Scientist: A tyrosine in a loop near the C terminus stands out on our target, anaphase-promoting complex subunit 10 from Mortierellaceae. The starting design is a 70-residue minibinder.

Target: MTTQGELDTHDKVEIGRLAIWSVSTAKIGHGLHMLRDNNLETYWQSDGPQPHFVNMQFEKKTPVQQVSFYNDHKQDESYTPLKVSIRGGTTHHDLKELACVDVEEITGWVNINLEDAPSSGRAPRVFLLQLAVISNYLNGRDTHIRQLKLFSARDRSRLNLDEDDDDPPFTSPEYLRQTIIR

Starting binder: MIIVRRRYFPENNVFTVFLDDGEQKGAFSVRPSDSPEEILRTAKEELAEQGFPEEDRERIVEAVKRLISQ

Predicted structure:
Amino acid sequence: MTTQGELDTHDKVEIGRLAIWSVSTAKIGHGLHMLRDNNLETYWQSDGPQPHFVNMQFEKKTPVQQVSFYNDHKQDESYTPLKVSIRGGTTHHDLKELACVDVEEITGWVNINLEDAPSSGRAPRVFLLQLAVISNYLNGRDTHIRQLKLFSARDRSRLNLDEDDDDPPFTSPEYLRQTIIR
Amino acid sequence: MIIVRRRYFPENNVFTVFLDDGEQKGAFSVRPSDSPEEILRTAKEELAEQGFPEEDRERIVEAVKRLISQ
């Protein structure tokens, strides 16, 4: 389910801080920090060939209920995203498309609910989430995104509790190791 | 000081590498068979936007090779 206009925050928790963010390309002065600065006048601008990617890497398998991003078609013109694909998986090798949206040419938030996934209606659980801008209005090559937010459902049955509901096999020493560089 | 962690995903045969230098965090993925040049290329592409200094990248690559070999 996709809505456009106002940001849909009802009964949701913003989880963007749990991910490590990167982009495929960026114009100097319009980098990835602009996606999360809560300023609708700033934007990340790509600087390269389509498609343009925003990658959001989680350290834990994370349920993602909704992806929201802000368009301002009047200011962005040919930089306005037209076709946007949301992909998720464990690594870049196994990303699968969770949603593909043709964005209406309006000024406002685009809210993409991922619980509409075909099999269960539950939020997909991912280690890696990718937003891909496939095309832009007016045959533009590069894109703007002014804000990008990720949401999970608020757990009404647990307040202030962090319980890991992931399978434990990925926490053993064979799967997790670390070192220190000085 | 940089903490380098890796998580192995056997179904994909991929390591996801996580970096933390106390000010910023970074992440990128590598395969067990990646050469030092491939790891360096991936690190350059992913870590530059995350603010990790260029002078640390070769040491990061060396640490990653060590972590993925054992």
């Amino acid at each position: 389910m996709t809505t456009q206009g106002e940001l849909d925050t009802h009964d949701k928790v913003e989880i963007g801080r749990l991910a490590i963010w990167s982009v495929s390309t960026a114009k100097i002065g319009h980098g990835l920090h602009m996606l999360r600065d809560n300023n609708l006048e700033t934007y990340w601008q790509s600087d390269g060939p389509q498609p343009h990617f925003v990658n959001m890497q989680f350290e834990k398998k994370t349920p993602v209920q909704q992806v929201s991003f802000y368009n301002d078609h009047k200011q962005d013109e040919s930089y306005t995203p037209l076709k946007v694909s949301i992909r998720g998986g464990t690594t870049h090798h196994d990303l699968k498309e969770l949603a593909c949206v043709d964005v209406e040419e309006i000024t406002g938030w685009v809210n993409i609910n991922l619980e509409d996934a075909p099999s269960s209606g539950r939020a997909p659980r991912v280690f890696l989430l990718q937003l891909a801008v496939i095309s832009n209005y007016l045959n533009g090559r590069d894109t703007h995104i002014r804000q990008l937010k990720l949401f999970s459902a608020r757990d009404r049955s647990r307040l202030n509790l962090d319980e890991d509901d992931d399978d434990p096999p990925f926490t053993s020493p064979e799967y997790l190791r670390q070192t220190i560089i000085r | 000081m940089i903490i380098v962690r890796r998580r192995y995903f056997p179904e994909n045969n991929v390591f996801t590498v996580f970096l933390d230098d106390g000010e910023q965090k970074g992440a990128f993925s590598v395969r067990p068979s990646d050469s030092p040049e491939e790891i360096l290329r991936t690190a350059k592409e992913e870590l530059a936007e995350q603010g990790f200094p260029e002078e640390d990248r070769e040491r990061i690559v060396e640490a990653v090779k060590r972590l993925i070999s054992q």

How do they meet?

Colleague: The binder's first strand pairs with the target's tail, from that tyrosine, Tyr175, to Ile181, while its sheet covers the target's Ile20, Gln57 and Thr91. All structures and outcomes here are computed by comparing modelled interfaces, and none is measured. Each mutant is judged against the template, the best design so far.

Scientist: Does Ile3Thr raise binding?

Colleague: No, it lowers predicted binding. Ile3, in the first strand, only grazes the target's Gln178, Thr179 and Ile180, yet the mutant has no reliable pose. The smaller, polar threonine may support that strand less well.

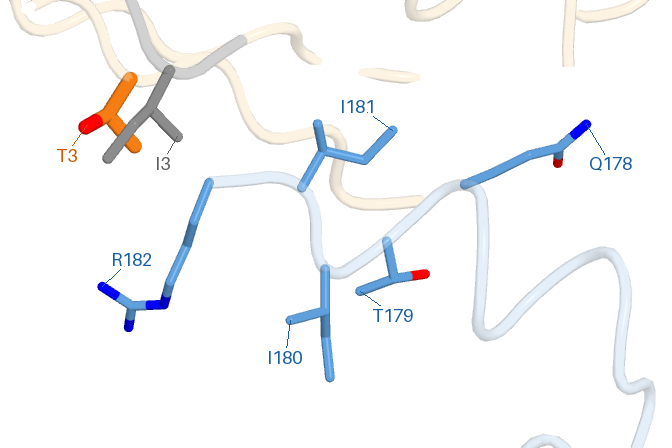
Ile3Thr beside target residues Gln178 to Arg182, with the old side chain gray, the new one orange and the target's residues blue. Dashes in these pictures mark polar contacts in a single prediction; the text counts only contacts that most of the models share.

Scientist: Is Arg31Thr a good or bad idea?

Colleague: Bad, as predicted affinity drops. From a binder loop, Arg31 hydrogen-bonds to the target's His93 and lies against it. The mutant cannot be placed with confidence, perhaps because threonine lacks that reach.

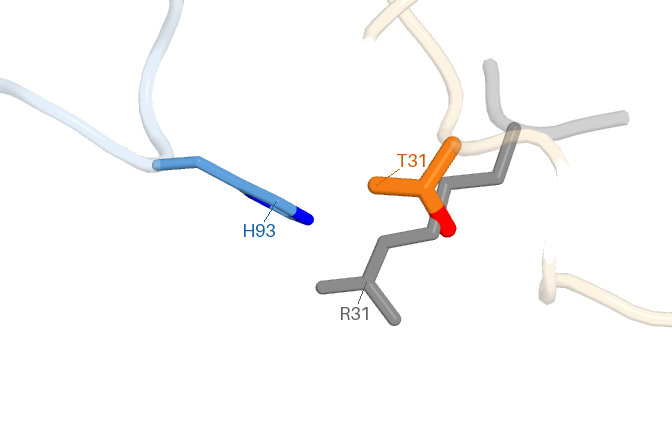
Arg31Thr, overlaid on the template's pose, near the target's His93.

Scientist: Does Ile2Tyr bind more poorly than the template, or not?

Colleague: Far more poorly, by prediction. Ile2, in the first strand, makes a backbone hydrogen bond with the target's Ile181. Tyrosine could make it too, so that contact doesn't explain why the pose becomes uncertain. The bulky ring may fit badly.

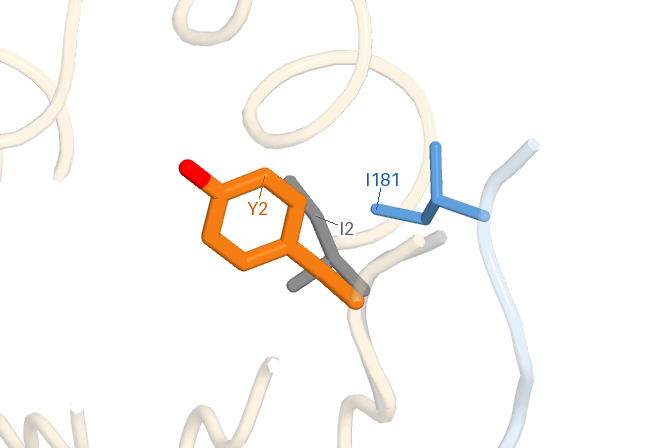
Ile2Tyr, overlaid on the template's pose, near the target's Ile181.

Scientist: How does Arg31Ala alter the interaction?

Colleague: The modelled interaction is greatly diminished, with no dependable pose. Alanine's methyl group can neither hydrogen-bond to the target's His93 nor cover much of it. Together with threonine, this suggests the loop needs a long polar side chain.

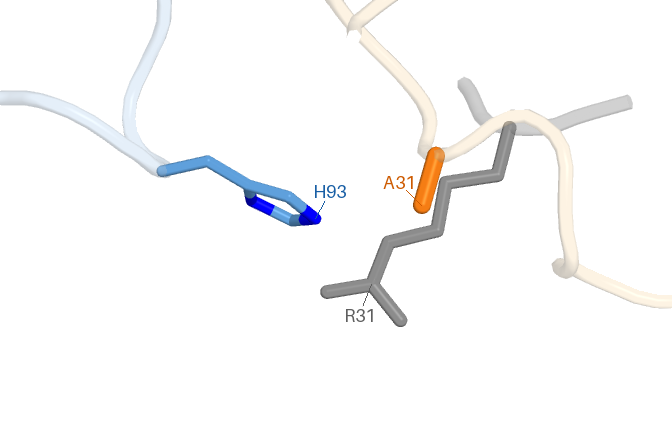
Arg31Ala, overlaid on the template's pose, near the target's His93.

Scientist: Is Arg6Lys tolerated?

Colleague: No, predicted affinity falls and the placement becomes doubtful. In the first strand, Arg6 hydrogen-bonds to the backbone of the target's Glu174 and Tyr175. It also pairs backbones with the target's Arg177 and rests against it despite their like charges. Lysine keeps the charge, so arginine's flat, hydrogen-bonding guanidinium group probably matters.

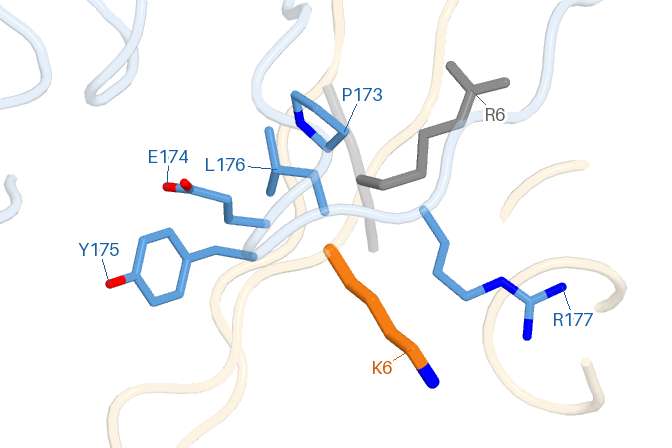
Arg6Lys beside target residues Pro173 to Arg177.

Scientist: Would Arg57Met improve, impair or maintain binding?

Colleague: It improves predicted binding greatly and becomes the template. Neither side chain, in the binder's second helix, touches the target steadily. Elsewhere, the binder's Val14 leaves the target's His93, and its Glu46 loses a hydrogen bond to the target's Ser22. The contacts don't explain the gain, though methionine might settle the binder's own fold.

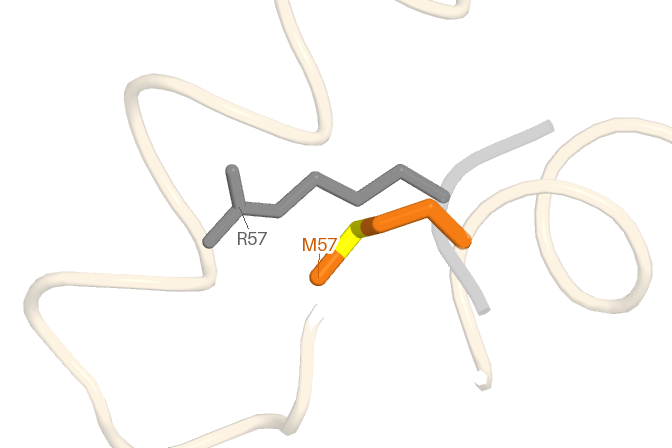
Arg57Met, with no target residue close enough to draw.

Scientist: Does Arg6Val/Arg7Gln raise binding?

Colleague: No, predicted binding falls steeply, leaving no trustworthy pose. Valine cannot supply Arg6's side-chain hydrogen bonds to the target's tail. Its strand neighbour Arg7 lies against the target's Phe127 and Leu176 and bonds to the backbone of Phe170. Either mutation could be responsible.

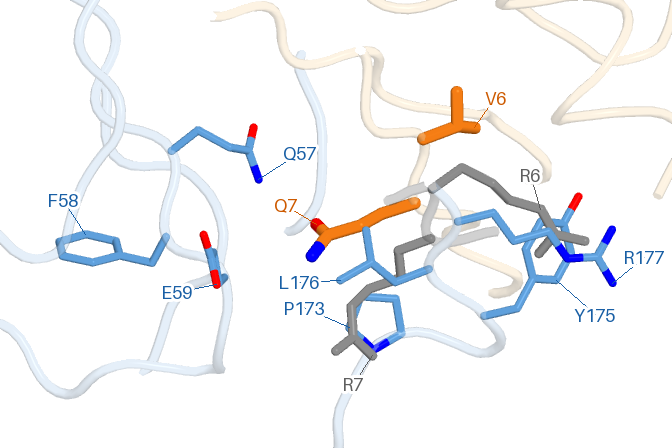
Arg6Val/Arg7Gln near the target's Gln57 to Glu59 and Tyr175 to Arg177.

Scientist: Is Arg7Tyr/Thr16Glu a good or bad idea?

Colleague: Bad, since modelled binding drops. Tyr7 hydrogen-bonds to the target's Glu59 and touches Phe170 and Leu176, but gives up Phe127 and the bond to Phe170's backbone. In the second strand, Thr16 rests on the target's Gln57, whereas Glu16 hydrogen-bonds to it and touches Thr91. New hydrogen bonds need not repay the cost of shielding polar groups from water, though neither mutation can be singled out.

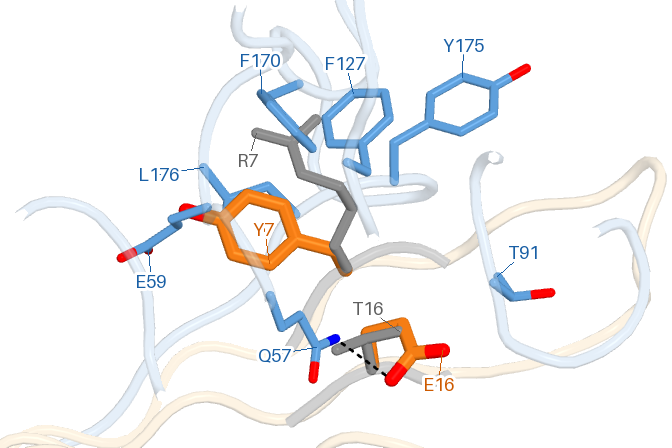
Arg7Tyr/Thr16Glu near the target's Gln57, Glu59, Thr91, Phe127, Phe170 and Leu176.

Scientist: Does Arg7Gln/Glu46Tyr bind more poorly than the template, or not?

Colleague: It is predicted to bind more strongly, and both mutations carry forward. Of Arg7's contacts, Gln7 keeps only the target's Leu176. In the first helix, Glu46 just brushes the target's Ser22, while Tyr46 also skims Asn55 and His92. The binder's Ser29 now meets the target's Thr91. These light contacts don't settle the credit, but Gln7 is evidently acceptable here, which casts suspicion on Val6 in the earlier pair.

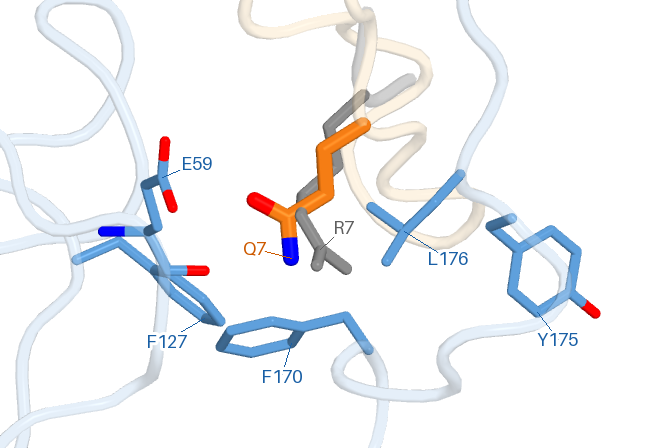
Arg7Gln near the target's Glu59, Phe127, Phe170, Tyr175 and Leu176.

Scientist: How does Ile2Val alter the interaction?

Colleague: Predicted binding is about the same, so Ile2 stays. Isoleucine now both touches the target's Ile181 and pairs with its backbone, whereas valine pairs with Ile180. The binder's Arg6 and Tyr8 lose hydrogen bonds to the target's Tyr175, and its Pro10 slips off that residue. A compact branched side chain seems sufficient here, unlike tyrosine.

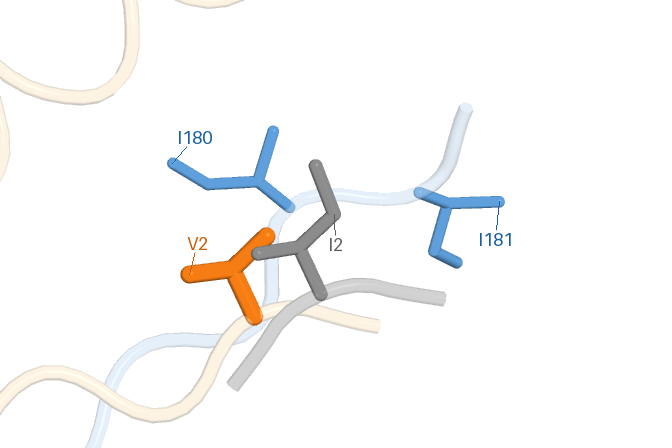
Ile2Val beside the target's Ile180 and Ile181.

Scientist: Is Gln7Lys/Gln50Met tolerated?

Colleague: No, much of the predicted affinity is lost, and the pose is unresolved. Gln7 touches the target's Leu176, and Gln50, in a binder loop, hydrogen-bonds to the backbone of the target's Trp21. Methionine's side chain cannot replace that bond, and lysine brings a charge beside a hydrophobic residue, but their effects cannot be separated.

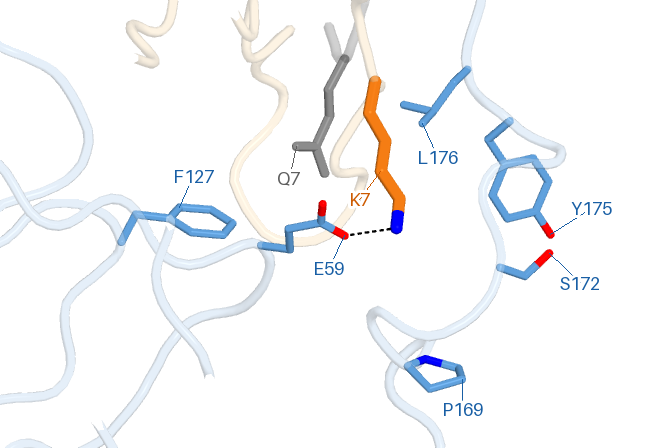
Gln7Lys near the target's Glu59, Phe127, Tyr175 and Leu176.

Scientist: Would Arg6Gln/Tyr8Met improve, impair or maintain binding?

Colleague: It impairs predicted binding. Gln6 retains backbone pairing with the target's Arg177 but loses the packing against it and the bond to Tyr175's backbone. Met8, like Tyr8, pairs with and touches the target's Tyr175, and the binder's Ile3 gains contact with the target's Gln178. Losing Arg6 is a plausible cause, given the lysine result, but losing Tyr8's ring may also count.

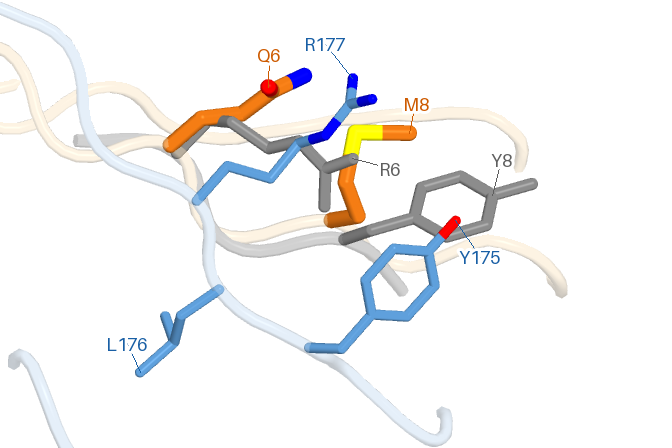
Arg6Gln/Tyr8Met beside the target's Tyr175, Leu176 and Arg177.

Scientist: Does Arg5Tyr raise binding?

Colleague: No, it sharply lowers predicted binding, and no convincing pose emerges. From the first strand, Arg5 forms a salt bridge with the target's Glu59 and leans on Gln178. Neutral tyrosine cannot pair charges, which probably explains the loss.

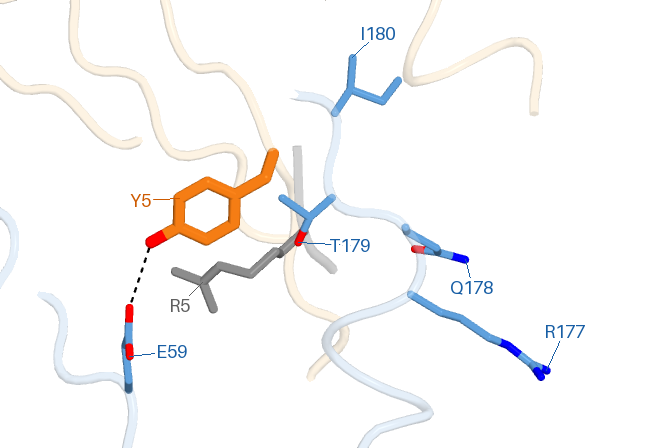
Arg5Tyr near the target's Glu59 and Arg177 to Ile180.

Scientist: Is Met57Arg a good or bad idea?

Colleague: Bad, with a large drop in predicted affinity and an uncertain pose. Met57 still has no steady target contact, so this reversal supports an indirect role, perhaps in how the binder's helices pack.

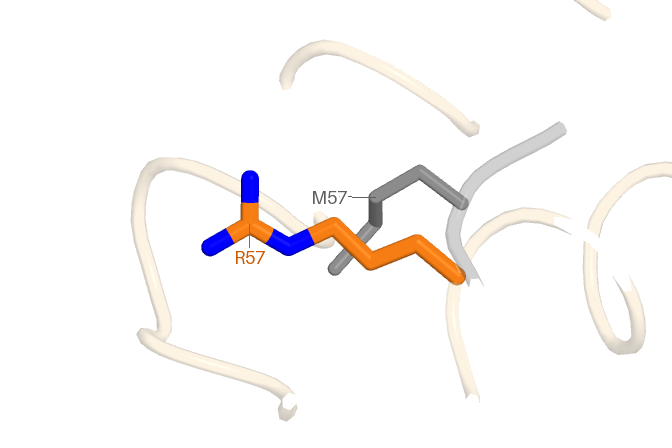
Met57Arg, with no target residue within drawing distance.

Scientist: Does Gln50Pro bind more poorly than the template, or not?

Colleague: It is predicted to bind far more strongly and becomes the template. Proline trades the bond to the target's Trp21 for packing against Ser22. The binder's Glu49 now pairs backbones with the target's Val23, its Tyr46 settles on the target's Asn55, and its Gln7 bonds to the backbone of the target's Glu59. Bonds from the binder's Arg6 and Asn12 to the target's Tyr175 and Asp94, respectively, disappear. Proline restricts the backbone and may hold this loop in a shape that suits the target's strand.

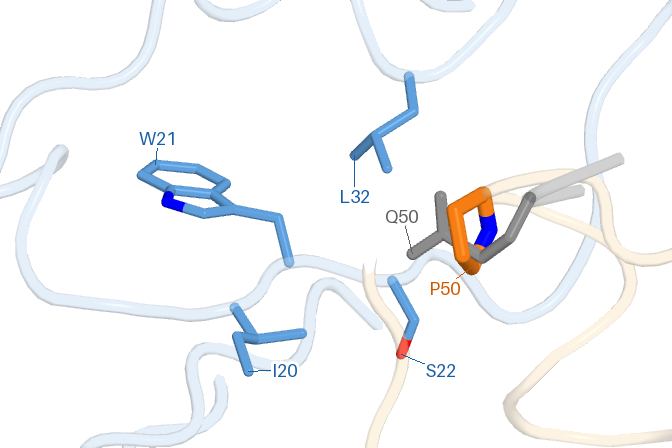
Gln50Pro near the target's Ile20, Trp21, Ser22 and Leu32.

Scientist: Which design comes out best overall?

Colleague: The one carrying Arg7Gln/Glu46Tyr/Gln50Pro/Arg57Met, which has a confidently modelled interface and is predicted to bind far better than the start.

Final binder: MIIVRRQYFPENNVFTVFLDDGEQKGAFSVRPSDSPEEILRTAKEYLAEPGFPEEDMERIVEAVKRLISQ

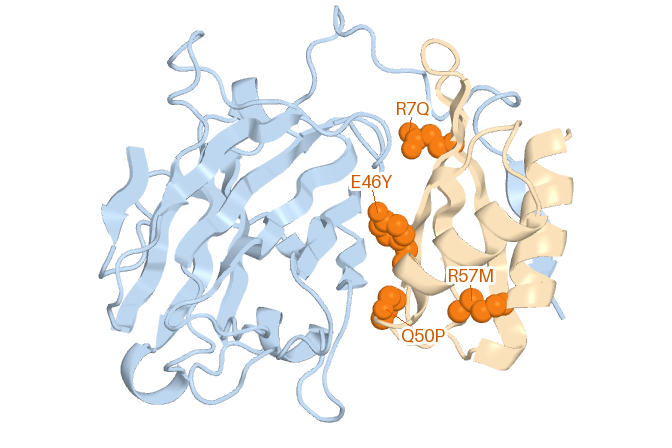
The final complex, with the target pale blue, the binder pale orange and side chains that differ from the start as orange spheres.

Scientist: What does this target want from a binder?

Colleague: The predictions favor a strand paired with the target's tail, with isoleucine or valine at binder position 2 and isoleucine at 3. They favor arginines at 5, 6 and 31, facing the target's Glu59, Glu174 backbone and His93, respectively. The binder's Tyr8 and Pro10 cover the target's Tyr175, its Phe9 meets the target's Phe127, and its Phe18 meets the target's Ile20, though these were never varied alone.

They also favor proline at binder position 50, beside the target's Ser22, methionine at 57, away from the interface, and Gln7 with Tyr46 as a pair. They disfavor tyrosine at 2 or 5, threonine at 3, short side chains at 31, arginine at 57, and replacing Arg6, even with lysine.